User: The target is ORF16 from Nitrosopumilaceae spindle-shaped virus: MTYFETLLNEVSTGHFNANYKLIVICKLSSSPNFTETKENLAIELSQNNKDKPHPYFMTHNTVFDVLSKRLGLVEKIDNSYKLAGKLTPDQVKEIKKACKSKMETMA

The starting design is a 69-residue minibinder: MLSLEELIEILRAIKRAEKYLDKNYPKGDKVADKIFDDLIDLSSKVEYEYVKVKGPPSSDEEFYREVFS

Predicted complex (target, then binder):
């Protein structure tokens, strides 16, 4: 399977008890060069979940490790994370649509 | 209401479970990945309560020293 197909499958069929993975994937998909700093991702996670603590939260680090080390969907580069592959503009639209749809179903 | 010590014990147990899964289950194991998702959700709720009691840490390093000393 291509990187896009793998990513879309994880978003569409994965089990999520929380929106954390979806928020990170959606943010990276719309970020320049599919890359974002750890700090900005943590802020995104905190802002999209009003009940969650500030950016130095241990749970955020676990999310980043699962996405990178276990799922291979994201790569850690110094103090940043990026998608492990590239997406065309149409593929970005599909991923973002899938992420938003999944989060709405979970809400 | 859970005490600060009880919250810390739960956070330690969650991290220990995560380490066990990572050590004993290969990448791509769907059962392990589902359990990781459950632990992330539980960790989020427990850590939120911890921060309400202790206040937000100033860094990852400070948090790790306080909980995993």
């Amino acid at each position: 399977m291509t990187y896009f197909e793998t990513l879309l499958n994880e978003v569409s069929t994965g089990h999520f008890n929380a929106n954390y993975k979806l928020i990170v994937i959606c943010k990276l998909s719309s970020s320049p060069n599919f890359t974002e700093t750890k700090e900005n991702l943590a802020i995104e996670l905190s802002q999209n979940n009003k009940d969650k603590p500030h950016p130095y939260f241990m749970t955020h680090n676990t999310v980043f490790d699962v996405l990178s080390k276990r799922l291979g969907l994201v790569e850690k580069i110094d103090n940043s994370y990026k998608l492990a592959g590239k997406l065309t503009p149409d593929q970005v639209k599909e991923i973002k649509k899938a992420c938003k749809s999944k989060m709405e179903t979970m809400a | 209401m859970l005490s600060l010590e009880e919250l810390i014990e739960i956070l330690r147990a969650i991290k220990r479970a995560e380490k066990y899964l990572d050590k004993n289950y290969p990448k791509g194991d769907k059962v392990a990945d589902k359990i990781f998702d459950d632990l992330i959700d539980l960790s989020s709720k427990v850590e939120y309560e911890y921060v309400k009691v202790k206040g937000p840490p100033s860094s990852d390093e400070e948090f790790y020293r306080e909980v995993f000393s």

How does it sit?

Advisor: The binder's second helix supplies much of the interface. Its Phe36 and Ile40 cover target Tyr20, Val63 and Val66, and its Glu47 hydrogen-bonds to the backbone of target Met58 and Thr59. Binder Asp22 and Asp33 form salt bridges with target Arg70. All structures and binding effects here are computed, not measured.

User: Binder Asp22 pairs with target Arg70, and binder Glu47 holds target Met58 and Thr59. Does Asp22Asn with Glu47Ala weaken the interaction?

Advisor: Yes, predicted binding is far weaker, so the starting design stays. Binder Asn22 still hydrogen-bonds to target Arg70, but binder Ala47 only touches target Phe57. Losing the salt bridge, the backbone hydrogen bonds or both could be responsible.

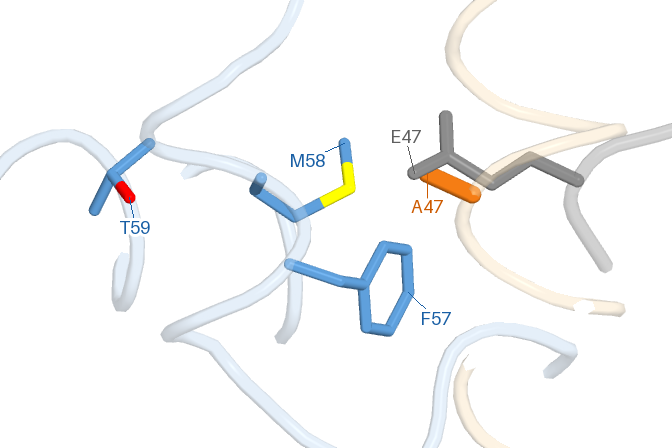
Glu47Ala is shown with the old side chain gray, the new one orange, and target Phe57, Met58 and Thr59 blue. In every panel, a dashed line is a polar contact in that particular model; the discussion ignores those that don't recur across predictions.

User: In a binder loop, Lys27 rests on target Lys69 and Gly28 grazes target Arg70. True or false: Lys27Pro with Gly28Lys would outperform the starting design.

Advisor: True, it is predicted to bind better and becomes the best design so far. Binder Pro27 lies against target Arg70, while binder Lys28 forms a backbone-to-backbone hydrogen bond with that arginine and touches target Leu71. Proline may steady the loop, though neither mutation is tested alone.

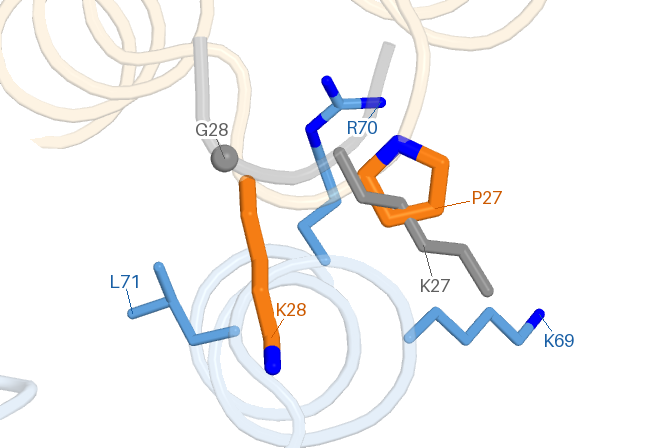
Lys27Pro and Gly28Lys appear beside target Lys69, Arg70 and Leu71.

User: Asp38, in the binder's second helix, hydrogen-bonds to target Asn17. Is Asp38Glu better, worse or the same as the best design so far?

Advisor: About the same in predicted binding, so Asp38 stays. The longer glutamate only brushes target Asn17, suggesting that this hydrogen bond contributes little.

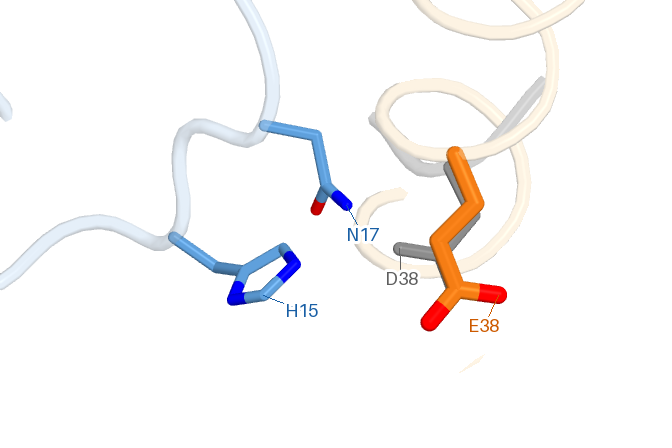
Asp38Glu appears with target His15 and Asn17.

User: Binder loop residues Pro56 and Ser59 lightly touch target His54 and Phe57, respectively. Does Pro56Asp with Ser59Asn weaken the interaction?

Advisor: Yes, it weakens the modelled interaction and is dropped. Binder Asp56 meets target Pro55, while binder Asn59 finds no lasting partner. Binder Asp60 loses its salt bridge to target Lys38 and its contact with target Phe57, which may explain the decline.

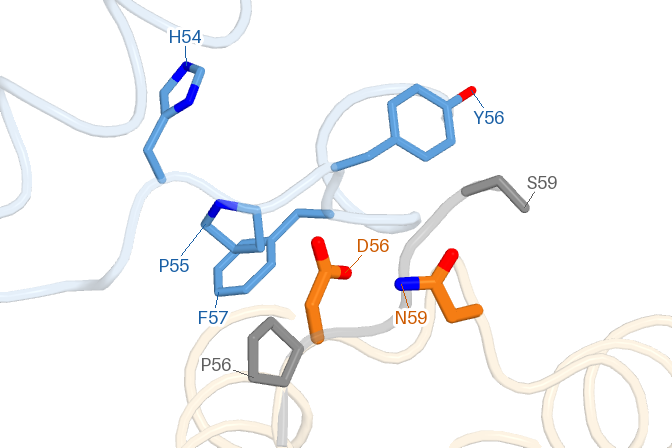
Pro56Asp and Ser59Asn appear with target His54 through Phe57.

User: Asp60, in the binder's third helix, pairs with target Lys38 and leans on target Phe57. True or false: Asp60Glu would outperform the best design so far.

Advisor: True, it is expected to bind better and is carried forward. Glu60 keeps both contacts and hydrogen-bonds to target Asn61. Aspartate makes that bond in the starting design too, so the benefit may lie in a more comfortable reach.

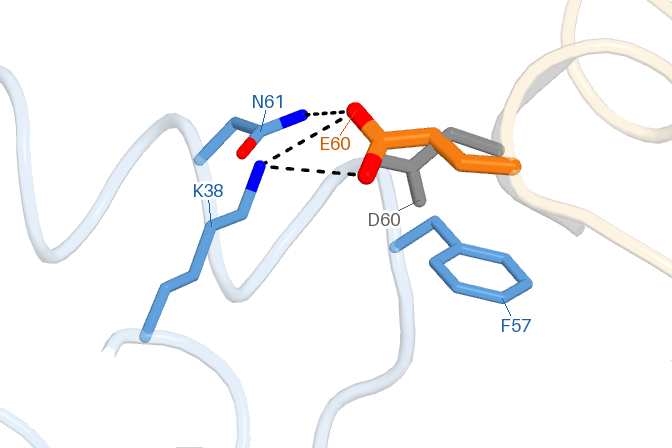
Asp60Glu appears with target Lys38, Phe57 and Asn61.

User: Binder Tyr25 bonds through its backbone to target Arg70, and binder Tyr48 lies against target Pro53, His54 and Tyr56. Is Tyr25Ala with Tyr48Asp better, worse or the same?

Advisor: Worse in predicted binding, so both tyrosines stay. Binder Ala25 keeps the backbone bond, but binder Asp22, Pro27 and Lys28 lose interactions with target Arg70. Binder Asp48 touches and hydrogen-bonds to target Tyr56 alone. Either ring may matter, one supporting the binder's loop and the other covering the target's.

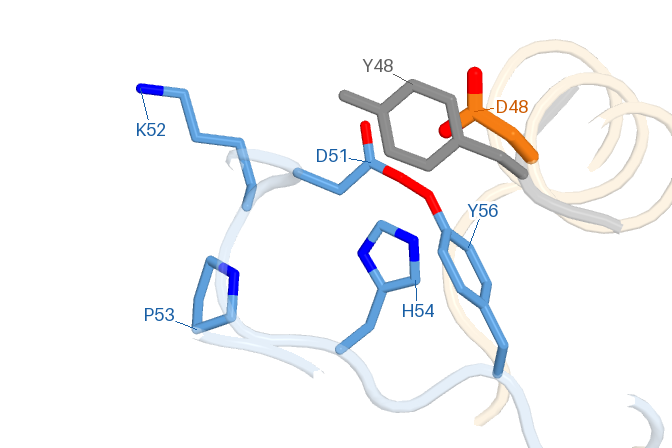
Tyr48Asp appears with target Pro53, His54 and Tyr56.

User: Binder Phe36 sits against target Val66 and Arg70, and binder Glu60 engages target Lys38, Phe57 and Asn61. Does Phe36Tyr with Glu60Asp weaken the interaction?

Advisor: Yes, the computed interaction weakens, and neither is kept. Binder Tyr36 adds target Thr62 to its contacts and binder Asp60 keeps the same partners, so contacts don't explain it. Undoing the helpful glutamate probably contributes, leaving tyrosine's effect unknown.

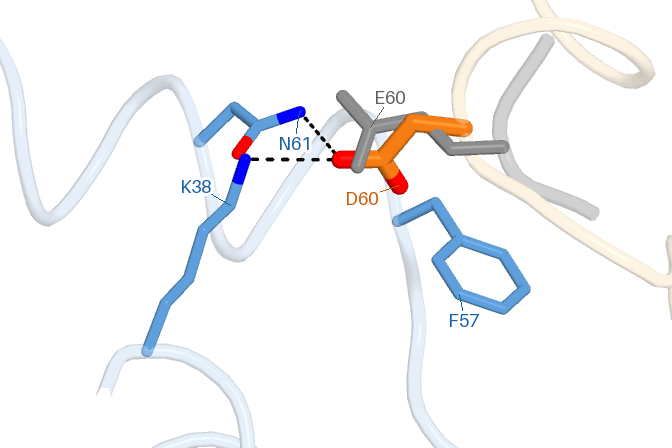
Glu60Asp appears with target Lys38, Phe57 and Asn61.

User: Binder Glu47 hydrogen-bonds to the backbone of target Phe57, Met58 and Thr59, and binder Phe63 covers target Phe57 and Met58. True or false: Glu47Gln with Phe63Met would outperform the best design so far.

Advisor: False, it is predicted to bind far worse and is dropped. Binder Gln47 loses the bond to target Thr59's backbone, and binder Met63 no longer reaches target Met58. A carboxylate probably suits a run of backbone NH groups better than an amide does, though the lost packing may also count.

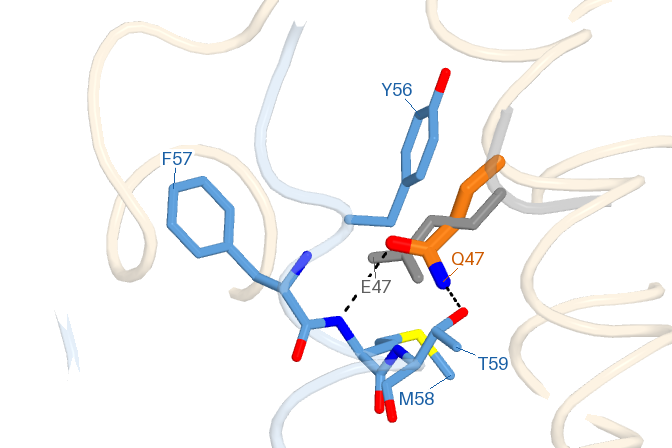
Glu47Gln appears with target Tyr56 through Thr59.

User: In the binder's second helix, Lys45 touches target Pro53, and Tyr48 touches target Pro53, His54 and Tyr56. Is Lys45Glu with Tyr48Leu better, worse or the same?

Advisor: About the same, by prediction, and neither is adopted. Binder Glu45 has no stable contact, while binder Leu48 meets target Asp51 and Tyr56. The lysine seems dispensable, and leucine may offer enough nonpolar surface to replace the ring.

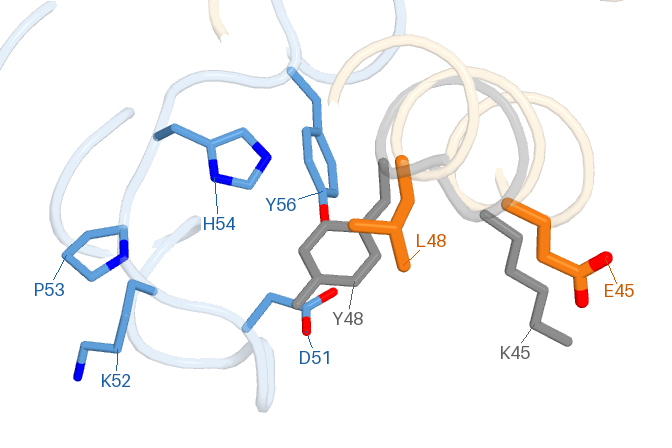
Tyr48Leu and Lys45Glu appear with target Asp51, Pro53, His54 and Tyr56.

User: Binder Ile40 nestles among target Tyr20, Thr62 and Val63. Does Ile40Phe weaken the interaction?

Advisor: Yes, predicted binding falls sharply, so isoleucine stays. The ring also reaches target Asn17 and Thr59, but binder Glu18 loses its packing against target Thr62, and binder Lys28 its backbone bond to target Arg70. Phenylalanine probably overfills the site and shifts the binder.

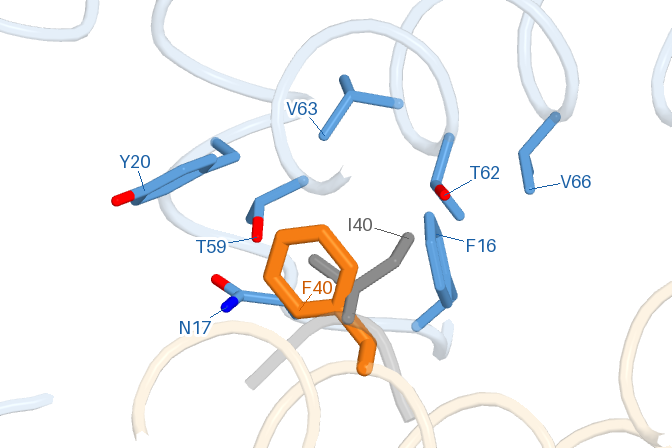
Ile40Phe appears with target Asn17, Tyr20, Thr59, Thr62 and Val63.

User: Binder Phe36 covers target Val66 and Arg70, and binder Glu60 pairs with target Lys38. True or false: Phe36Asn with Glu60Lys would outperform the best design so far.

Advisor: False, this mutant is expected to bind far worse and is discarded. Binder Asn36 retains only target Val66. Binder Lys60 loses the bond to target Asn61 and puts a positive charge beside target Lys38. Repulsion and reduced packing are both plausible causes.

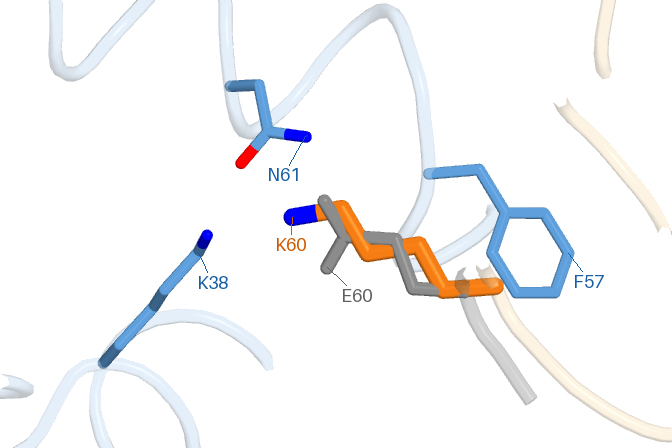
Glu60Lys appears with target Lys38, Phe57 and Asn61.

User: Lys15, in the binder's first helix, touches target Met58, and binder Phe36 touches target Val66 and Arg70. Is Lys15Arg with Phe36Lys better, worse or the same?

Advisor: Worse in modelled binding, so neither stays. Binder Arg15 only skims target Met58. Binder Lys36 keeps the ring's partners, but a positive charge probably sits poorly between a valine and an arginine. Either mutation could be responsible.

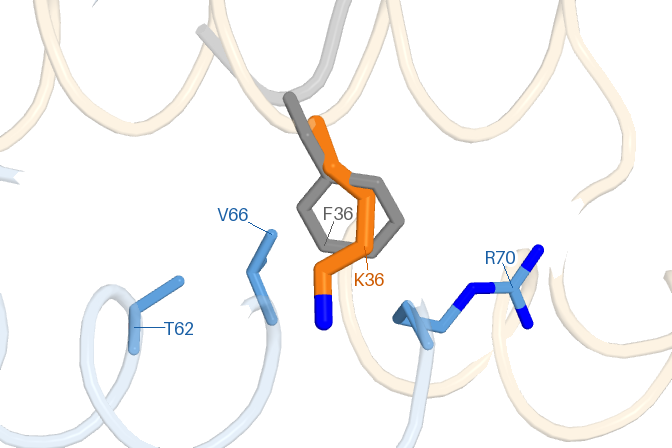
Phe36Lys appears with target Thr62, Val66 and Arg70.

User: Binder Asp38 hydrogen-bonds to target Asn17. Does Asp38Thr weaken the interaction?

Advisor: No, the predicted interaction is essentially unaffected, and aspartate stays. Threonine makes the hydrogen bond too, so a negative charge seems unnecessary here.

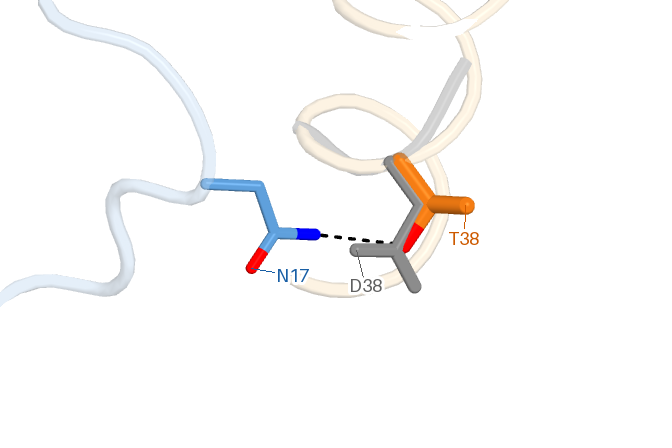
Asp38Thr appears beside target Asn17.

User: Binder Pro56 now has no lasting target contact. True or false: Pro56Asp alone would outperform the best design so far.

Advisor: False, the two are predicted to roughly tie, and proline stays. Binder Asp56 touches target His54 without evident benefit. This hints that the earlier pair suffered from Ser59Asn or the combination, although binder position 60 has since changed.

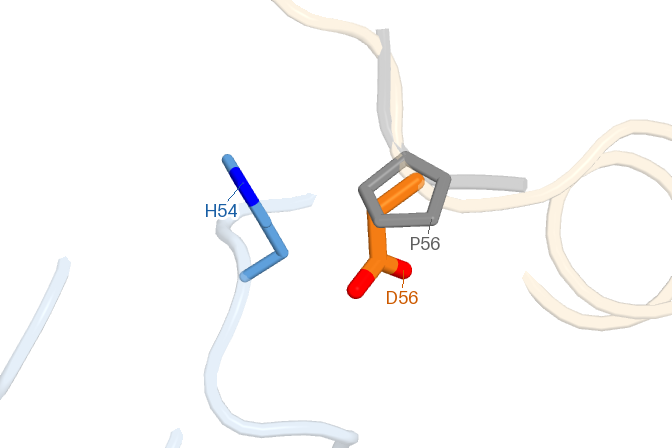
Pro56Asp appears beside target His54.

User: Binder loop residue Tyr25 bonds through its backbone to target Arg70. Is Tyr25Phe better, worse or the same?

Advisor: About the same in computed binding, so tyrosine stays. Phenylalanine preserves the backbone bond and the ring, suggesting that the hydroxyl adds little.

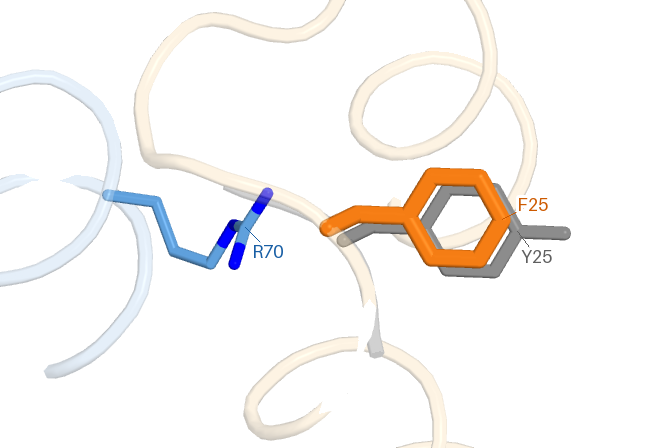
Tyr25Phe appears beside target Arg70.

User: Binder Leu11 touches target Met58, and binder Ile40 fits against target Tyr20, Thr62 and Val63. Does Leu11Met with Ile40Val weaken the interaction?

Advisor: Yes, it weakens the predicted interaction and is dropped. Both new residues keep those partners, but binder Ile14 and Lys15 lose contact with target Met58. Methionine may disturb the first helix's packing, or the smaller valine may underfill its site.

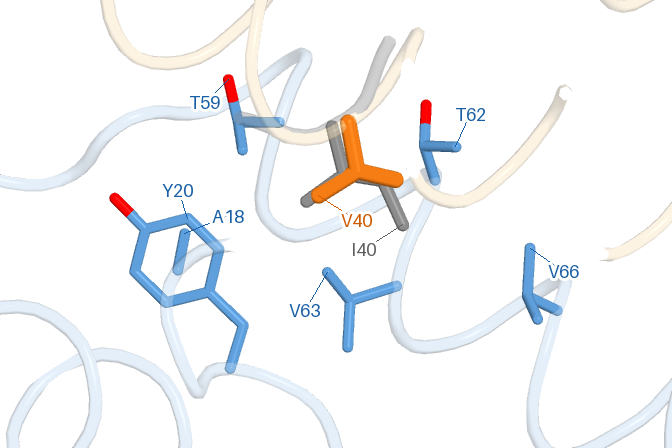
Ile40Val appears with target Tyr20, Thr62 and Val63.

User: Which design is best overall?

Advisor: The one carrying Lys27Pro, Gly28Lys and Asp60Glu, predicted to bind far better than the start, with a confidently modelled interface: MLSLEELIEILRAIKRAEKYLDKNYPPKDKVADKIFDDLIDLSSKVEYEYVKVKGPPSSEEEFYREVFS

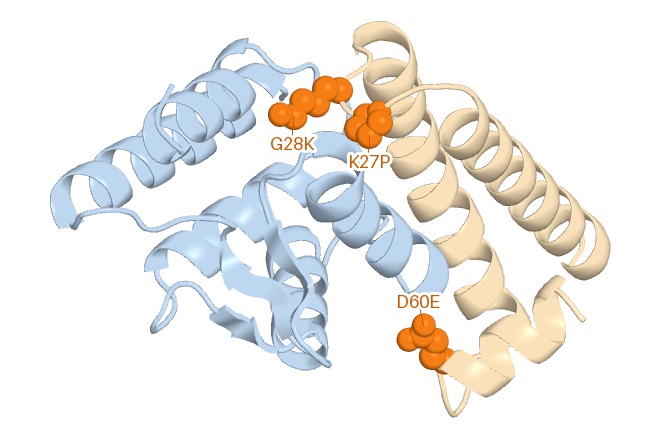
The final complex shows the target pale blue, the binder pale orange, and the side chains changed from the start as orange spheres.

User: What does this target want from a binder?

Advisor: The predictions favor a closely fitted nonpolar center, with binder Ile40 against target Tyr20, Thr62 and Val63, binder Phe36 against target Val66 and Arg70, and binder Leu11 and Phe63 around target Met58. Around it, they favor glutamate at binder position 47 for the backbone of target Phe57 through Thr59, and at binder position 60 for target Lys38. Target Arg70 is held by binder Asp22, Asp33 and the loop carrying Pro27 and Lys28. Among these, only the preferences at binder positions 40 and 60 rest on single mutations.

Binder positions 38, 45 and 56 appear tolerant, while 25 and 48 accept other bulky nonpolar residues. The predictions argue against phenylalanine at binder position 40 and, less certainly because the mutations come in pairs, against a positive charge at 60, a polar replacement at 36, or losing the carboxylate at 47.